Target, a mechanosensitive ion channel family protein from Planctomycetota: MKQEEIINLVQQKLDMHQPKDYRLDVEPRSVRQEQDWWFVGVKPSTAGIRRYSYYDVMAQVSREIEDQCGVNITLVPPPSGVRRKD

Starting nanobody, numbered sequentially along the chain: QVQLQESGGGLVQAGGSLRLSCTTSGLDLNRSILSWFRQAPGEEREFVGAIIWRPDIEDYADSVKGRFTISRDNAKNTFYLQMNSLKTEDTAVYYCAAIPMSPRGGGEEYDYWGQGTQVTVSS

This is the structural model for those sequences.
């Protein structure tokens, strides 16, 4: 699948599970493929939403896409800001 | 069947450290959101922290950030909560939880929970 097709698929599935008071949208710049696995960043439309509040939606969409489409995928939140050390 | 079991709770003095373990079966730790929650008497269960499969993304409640760290050992099917600089406010029953992010990584339900382990921090 092309990257644009992944973005559209994820957004379509997100739209079936949207929270009541805000939206979850794909971050197109965050999409990457690592071997046979897709990673897709998801961002809430409103500031101040705790990421754990929508982790179940991310997990459900990831599971549905793998189950229904056979695509290896993990939805991820924006980076938390943990710095690497050497 | 997916199962989670906490261990390592106990009594510790303020300023001390404690490591909780969550032993799992039927779960792929690489394909799950691995999290810890806690519940003090008379309060609602609150989020402590989580880690997510690749990239390893860590998310912690502000009250524990810098003091608590989550890690995993895939070979032992176990993930951990390392608690440092403990405060009396950290006294609670601690629960591990997991959300599989792949049907190939575990069962078909959304949330799995342990039974809880008591942590008591004395002054």

All structures and outcomes are computed predictions, not measurements, and real binding may differ.

## Variant 1: position 54

Changing arginine 54 to glutamate in the starting nanobody, the first reference, gives a weaker predicted binder. In CDR2, Arg54 forms a salt bridge with target Glu34 and rests against target Phe39. The variant cannot be placed reliably, possibly because glutamate repels Glu34.

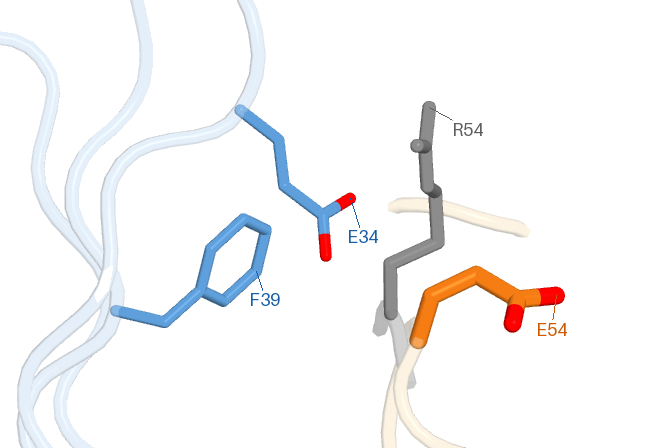
Arginine 54 to glutamate, with the old side chain gray, the new one orange, and target Glu34 and Phe39 blue. The close-ups each come from a single predicted structure, whose polar contacts are dashed; the text counts only contacts that most of the models share.

## Variant 2: position 99

With isoleucine 99 changed to threonine, the nanobody is predicted to bind more loosely. Ile99 in CDR3 contacts Ala59 on a target helix. No dependable arrangement emerges with threonine, which may be too small or polar for this spot.

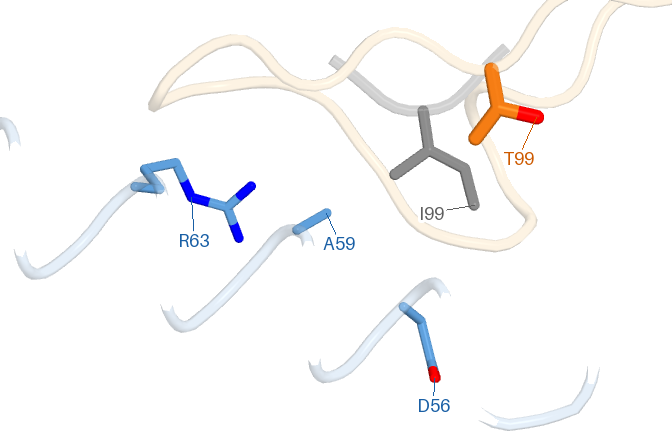
Isoleucine 99 to threonine, with target Asp56, Ala59 and Arg63.

## Variant 3: positions 33 and 100

The expected consequence of changing isoleucine 33 to valine and proline 100 to aspartate is weakened binding. Ile33 in CDR1 lies against target Tyr55, while Pro100 in CDR3 grazes target Ala59 and Arg63. The new complex is uncertain, and neither substitution can be blamed individually.

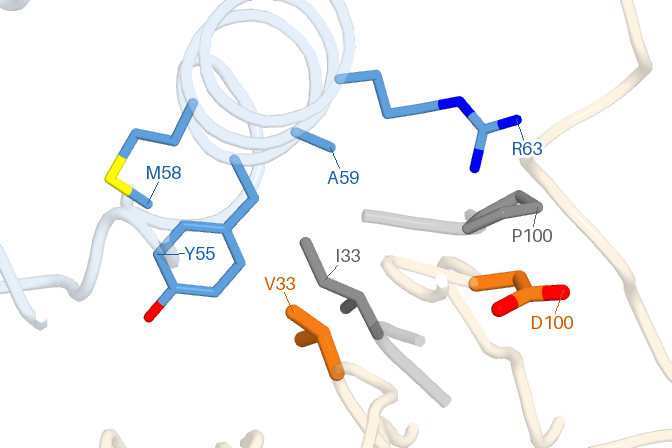
Isoleucine 33 to valine and proline 100 to aspartate, with target Tyr55, Ala59 and Arg63.

## Variant 4: positions 54 and 101

For arginine 54 to lysine with methionine 101 to threonine, the predicted effect is favorable for binding. Lys54 stays against target Phe39 but lacks the salt bridge to Glu34. In CDR3, Met101 reaches target Met58, Ala59, Ser62 and Thr74, whereas Thr101 retains only Ala59. These losses do not explain the gain. Both substitutions enter the reference.

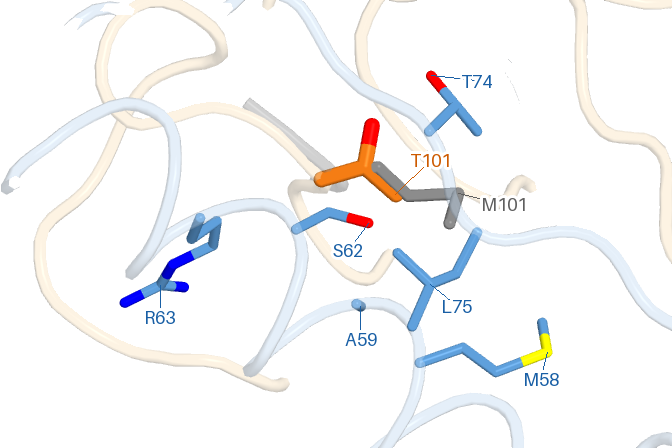
Methionine 101 to threonine, with target Met58, Ala59, Ser62 and Thr74.

## Variant 5: positions 54 and 110

Built from the reference, the variant with lysine 54 to phenylalanine and tyrosine 110 to lysine is predicted to bind about equally well. Position 54 loses target Phe39, and position 110 in CDR3 loses target Gln60 and Arg63. Perhaps in compensation, binder Ser102 and Glu109 engage Arg63, although Glu109 also nears the like-charged target Glu64. Neither substitution is kept.

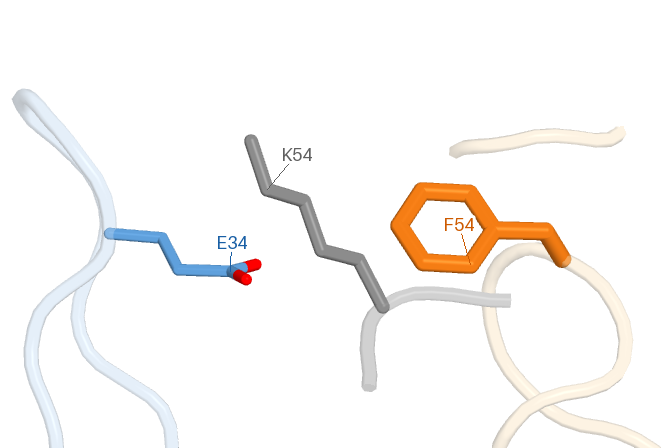
Lysine 54 to phenylalanine, with target Glu34 and the old binder superimposed on the new pose.

## Variant 6: positions 54 and 110

Once lysine 54 changes to aspartate and tyrosine 110 to phenylalanine, modelled binding is looser. Asp54 only brushes target Arg32 and Phe39, and Phe110 has no lasting contact, although binder Ile52 gains target Val76. Together with variant 1, this suggests that acidic residues suit position 54 poorly, but Phe110 may contribute.

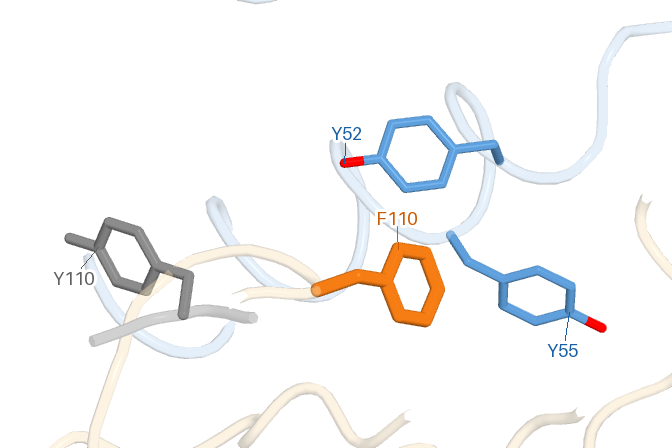
Tyrosine 110 to phenylalanine, with target Tyr52 and Tyr55 and the old binder superimposed on the new pose.

## Variant 7: positions 56 and 101

Changing aspartate 56 to arginine and threonine 101 to leucine results in greatly weakened predicted binding. Asp56 in CDR2 has no persistent target partner, and Thr101 meets target Ala59. The variant finds no convincing placement. Leucine's branched end may fit poorly against the helix, but its effect is inseparable from the charge reversal.

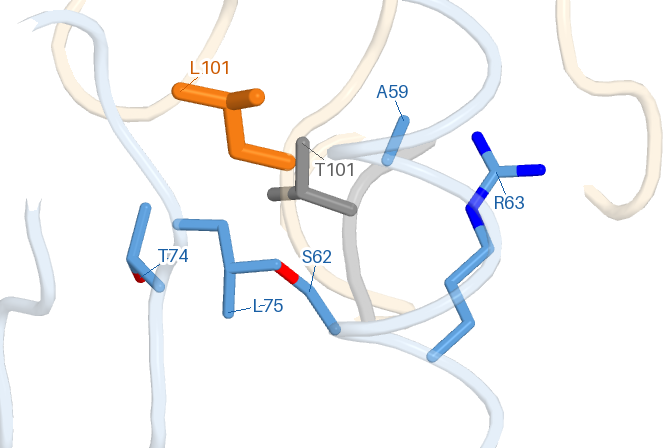
Threonine 101 to leucine, with target Ala59, Ser62, Arg63 and Thr74.

## Variant 8: position 59

For aspartate 59 to glutamate, the computed effect on binding is strongly unfavorable. Both CDR2 side chains form a salt bridge with target Arg51 and a hydrogen bond with target Tyr55. Glutamate, however, loses the close packing against Tyr55, and binder Ile99 leaves target Ala59. The extra methylene probably preserves the polar bonds at the expense of the surrounding fit.

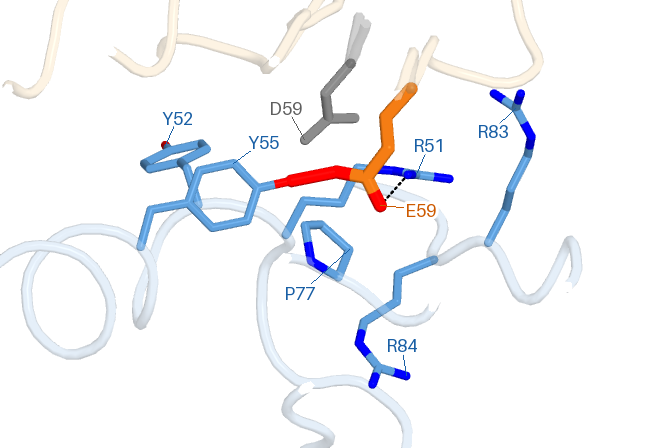
Aspartate 59 to glutamate, with target Arg51, Tyr52 and Tyr55.

## Variant 9: position 111

The aspartate 111 to tyrosine variant is a much stronger predicted binder than the reference. Asp111 in CDR3 makes no consistent contact. Tyr111 settles against target Tyr52 and Asp56 and hydrogen bonds to the Tyr52 backbone. Its ring and hydroxyl plausibly add an anchor on the helix, outweighing the lost contact between binder Arg31 and target Trp37. Tyr111 joins the reference.

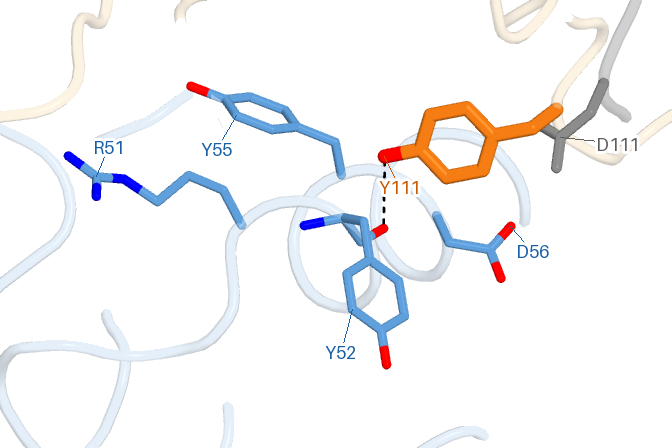
Aspartate 111 to tyrosine, with target Tyr52, Tyr55 and Asp56.

## Variant 10: position 55

With proline 55 changed to tyrosine, the nanobody is expected to bind far more loosely. Pro55 in CDR2 nestles against Phe39 and Val76 on the target's strands. The variant's position is unresolved; tyrosine may crowd this surface or relax a turn that proline holds.

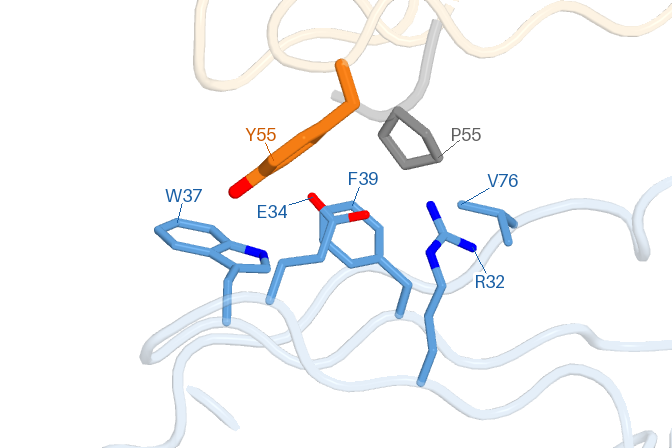
Proline 55 to tyrosine, with target Trp37, Phe39 and Val76.

## Variant 11: positions 33 and 104

The predicted consequence of isoleucine 33 to valine with arginine 104 to glutamine is greatly weakened binding. Val33 still meets target Tyr55, but Gln104 in CDR3 loses arginine's salt bridge to target Glu66 and hydrogen bond to Asn72. Elsewhere, the binder gains contacts with target Trp37 and Pro77, while its Pro55 leaves target Val76. The lost charge is a plausible cause, although Val33 also appears in unfavorable variant 3.

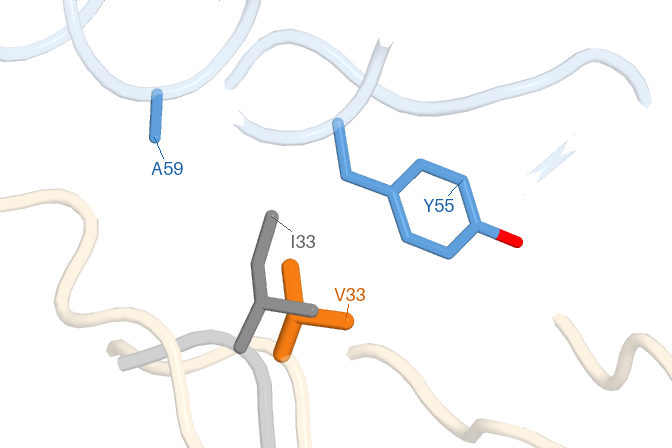
Isoleucine 33 to valine, with target Tyr55 and Ala59.

## Variant 12: position 50

Alanine 50 to phenylalanine is highly unfavorable for modelled binding. The methyl group of Ala50 in CDR2 already abuts target Tyr55, probably leaving no room for a ring. The variant yields no reliable complex.

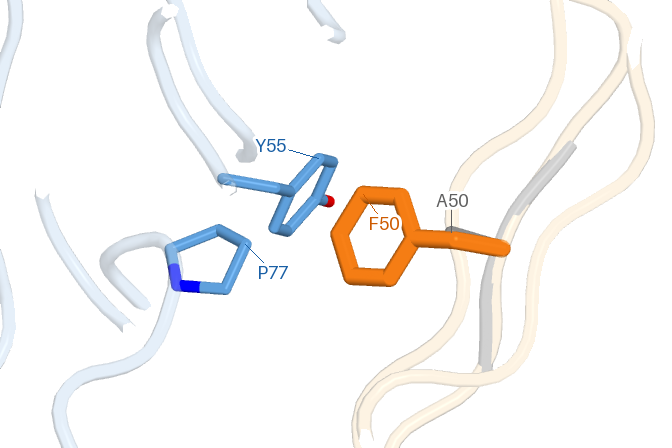
Alanine 50 to phenylalanine, superimposed on the earlier pose, with target Tyr55 and Pro77.

## Variant 13: position 109

Changing glutamate 109 to glycine in the reference gives a stronger predicted binder. Glu109 in CDR3 sits near target Glu64, whereas Gly109 lightly contacts target Asp56, Gln60 and Arg63. Backbone hydrogen bonds also appear from binder Lys54 to target Thr74 and from binder Thr101 to target Ser62. Relief of charge repulsion may let the loops settle closer. Gly109 is carried forward.

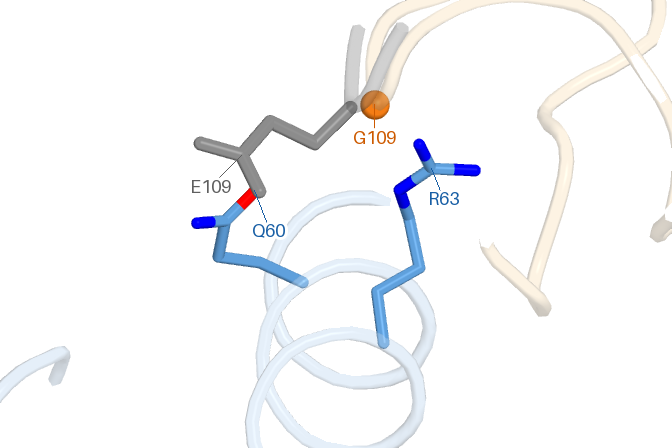
Glutamate 109 to glycine, with target Gln60 and Arg63.

## Variant 14: position 31

Once arginine 31 changes to lysine, the nanobody is predicted to bind about as before. This CDR1 position loses its salt bridge to target Glu66, and the backbone hydrogen bonds gained in variant 13 disappear. These interactions therefore seem to contribute little. The reference keeps Arg31.

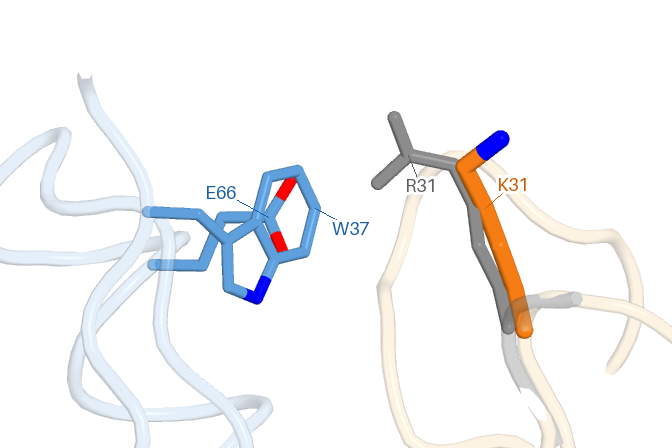
Arginine 31 to lysine, with target Trp37 and Glu66.

## Variant 15: positions 54 and 57

The expected result of lysine 54 to arginine with isoleucine 57 to valine is essentially preserved binding. Arg54 remains on target Phe39 and exchanges the backbone hydrogen bond to Thr74 for a salt bridge to Glu34, apparently an even trade. In CDR2, Val57 covers target Val76 and Pro77 as isoleucine does. The reference is unchanged.

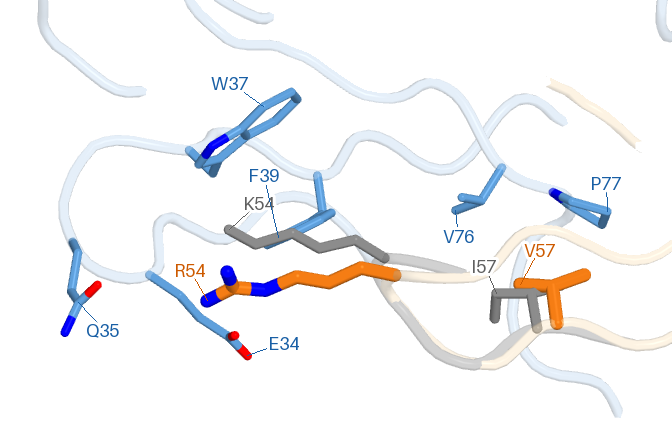
Lysine 54 to arginine and isoleucine 57 to valine, with target Glu34, Phe39, Val76 and Pro77.

## Variant 16: position 57

Alone, isoleucine 57 to valine is roughly neutral for predicted binding. Contacts with target Val76 and Pro77 persist, suggesting that either branched hydrophobic side chain serves this nonpolar patch. The reference retains Ile57.

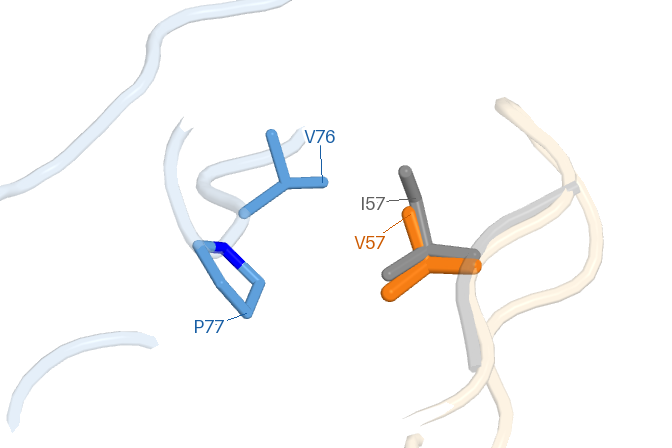
Isoleucine 57 to valine, with target Val76 and Pro77.

## Variant 17: position 50

Rebuilt on the reference carrying Gly109, the alanine 50 to phenylalanine variant is a far weaker predicted binder. Ala50 still touches target Tyr55, and phenylalanine again leaves the complex poorly defined, consistent with crowding that the CDR3 change does not relieve.

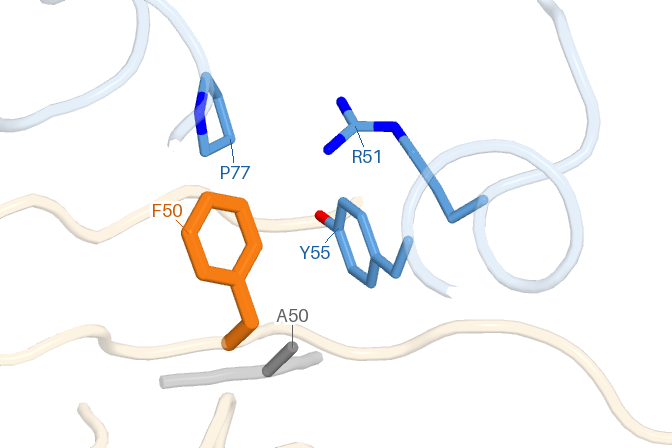
Alanine 50 to phenylalanine, with target Arg51, Tyr55 and Pro77.

## Variant 18: positions 54 and 105

With lysine 54 changed to arginine and glycine 105 to aspartate, computed binding is looser. Arg54 keeps target Phe39 without bridging to Glu34, and the backbone hydrogen bonds to target Thr74 and Ser62 are lost. Neither residue at CDR3 position 105 engages the target consistently. Because variant 15 tolerates Arg54, Asp105 is the likelier cause, perhaps through altered loop shape.

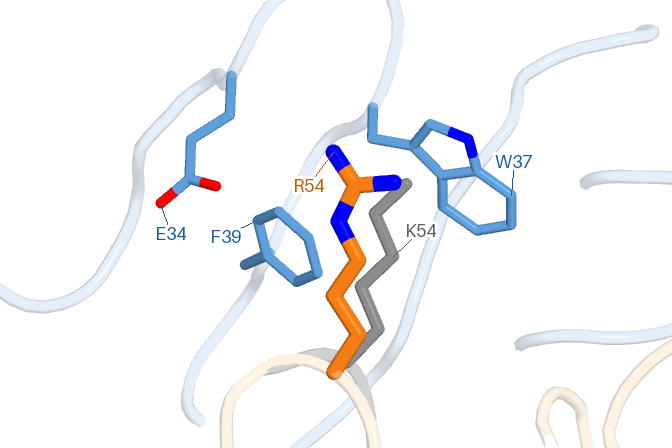
Lysine 54 to arginine, with target Glu34, Trp37 and Phe39.

## Final design and target preferences

Variant 13 is the best design, with far stronger predicted binding than the start. It carries Lys54, Thr101, Gly109 and Tyr111.

Final sequence: QVQLQESGGGLVQAGGSLRLSCTTSGLDLNRSILSWFRQAPGEEREFVGAIIWKPDIEDYADSVKGRFTISRDNAKNTFYLQMNSLKTEDTAVYYCAAIPTSPRGGGEGYYYWGQGTQVTVSS

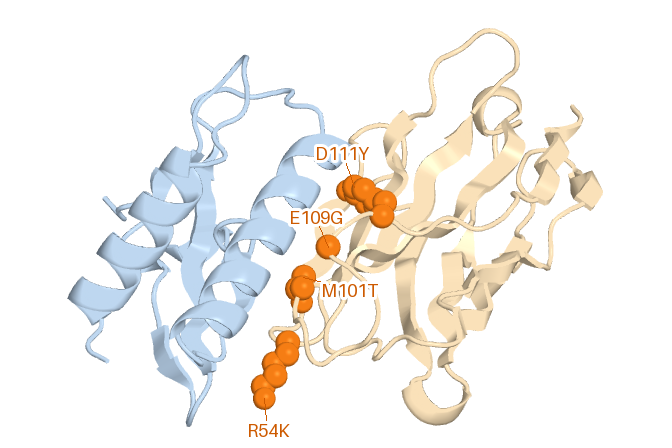
The final complex, with the target pale blue, the binder pale orange, and side chains that differ from the start as orange spheres.

The predictions favor aromatic packing around the target's helical Tyr52 and Tyr55. Binder Tyr111 and framework Phe37 and Trp113 meet Tyr52, while binder Phe47, Ile33 and a small Ala50 meet Tyr55. A short acid, Asp59, pairs with target Arg51. Farther along, the models favor hydrophobic Ile99 and compact Thr101 at target Ala59, positive Arg104 at target Glu66, and uncharged Gly109 in place of an acid near target Glu64. The evidence for positions 33, 101 and 104 comes only from paired substitutions.

Against the target's strands, the predictions favor binder Pro55, isoleucine or valine at 57, and a nonacidic residue such as lysine or arginine at 54. They disfavor bulky rings at binder positions 50 and 55, a longer acid at 59, threonine at 99, and negative charge at 54, 109 and possibly 105.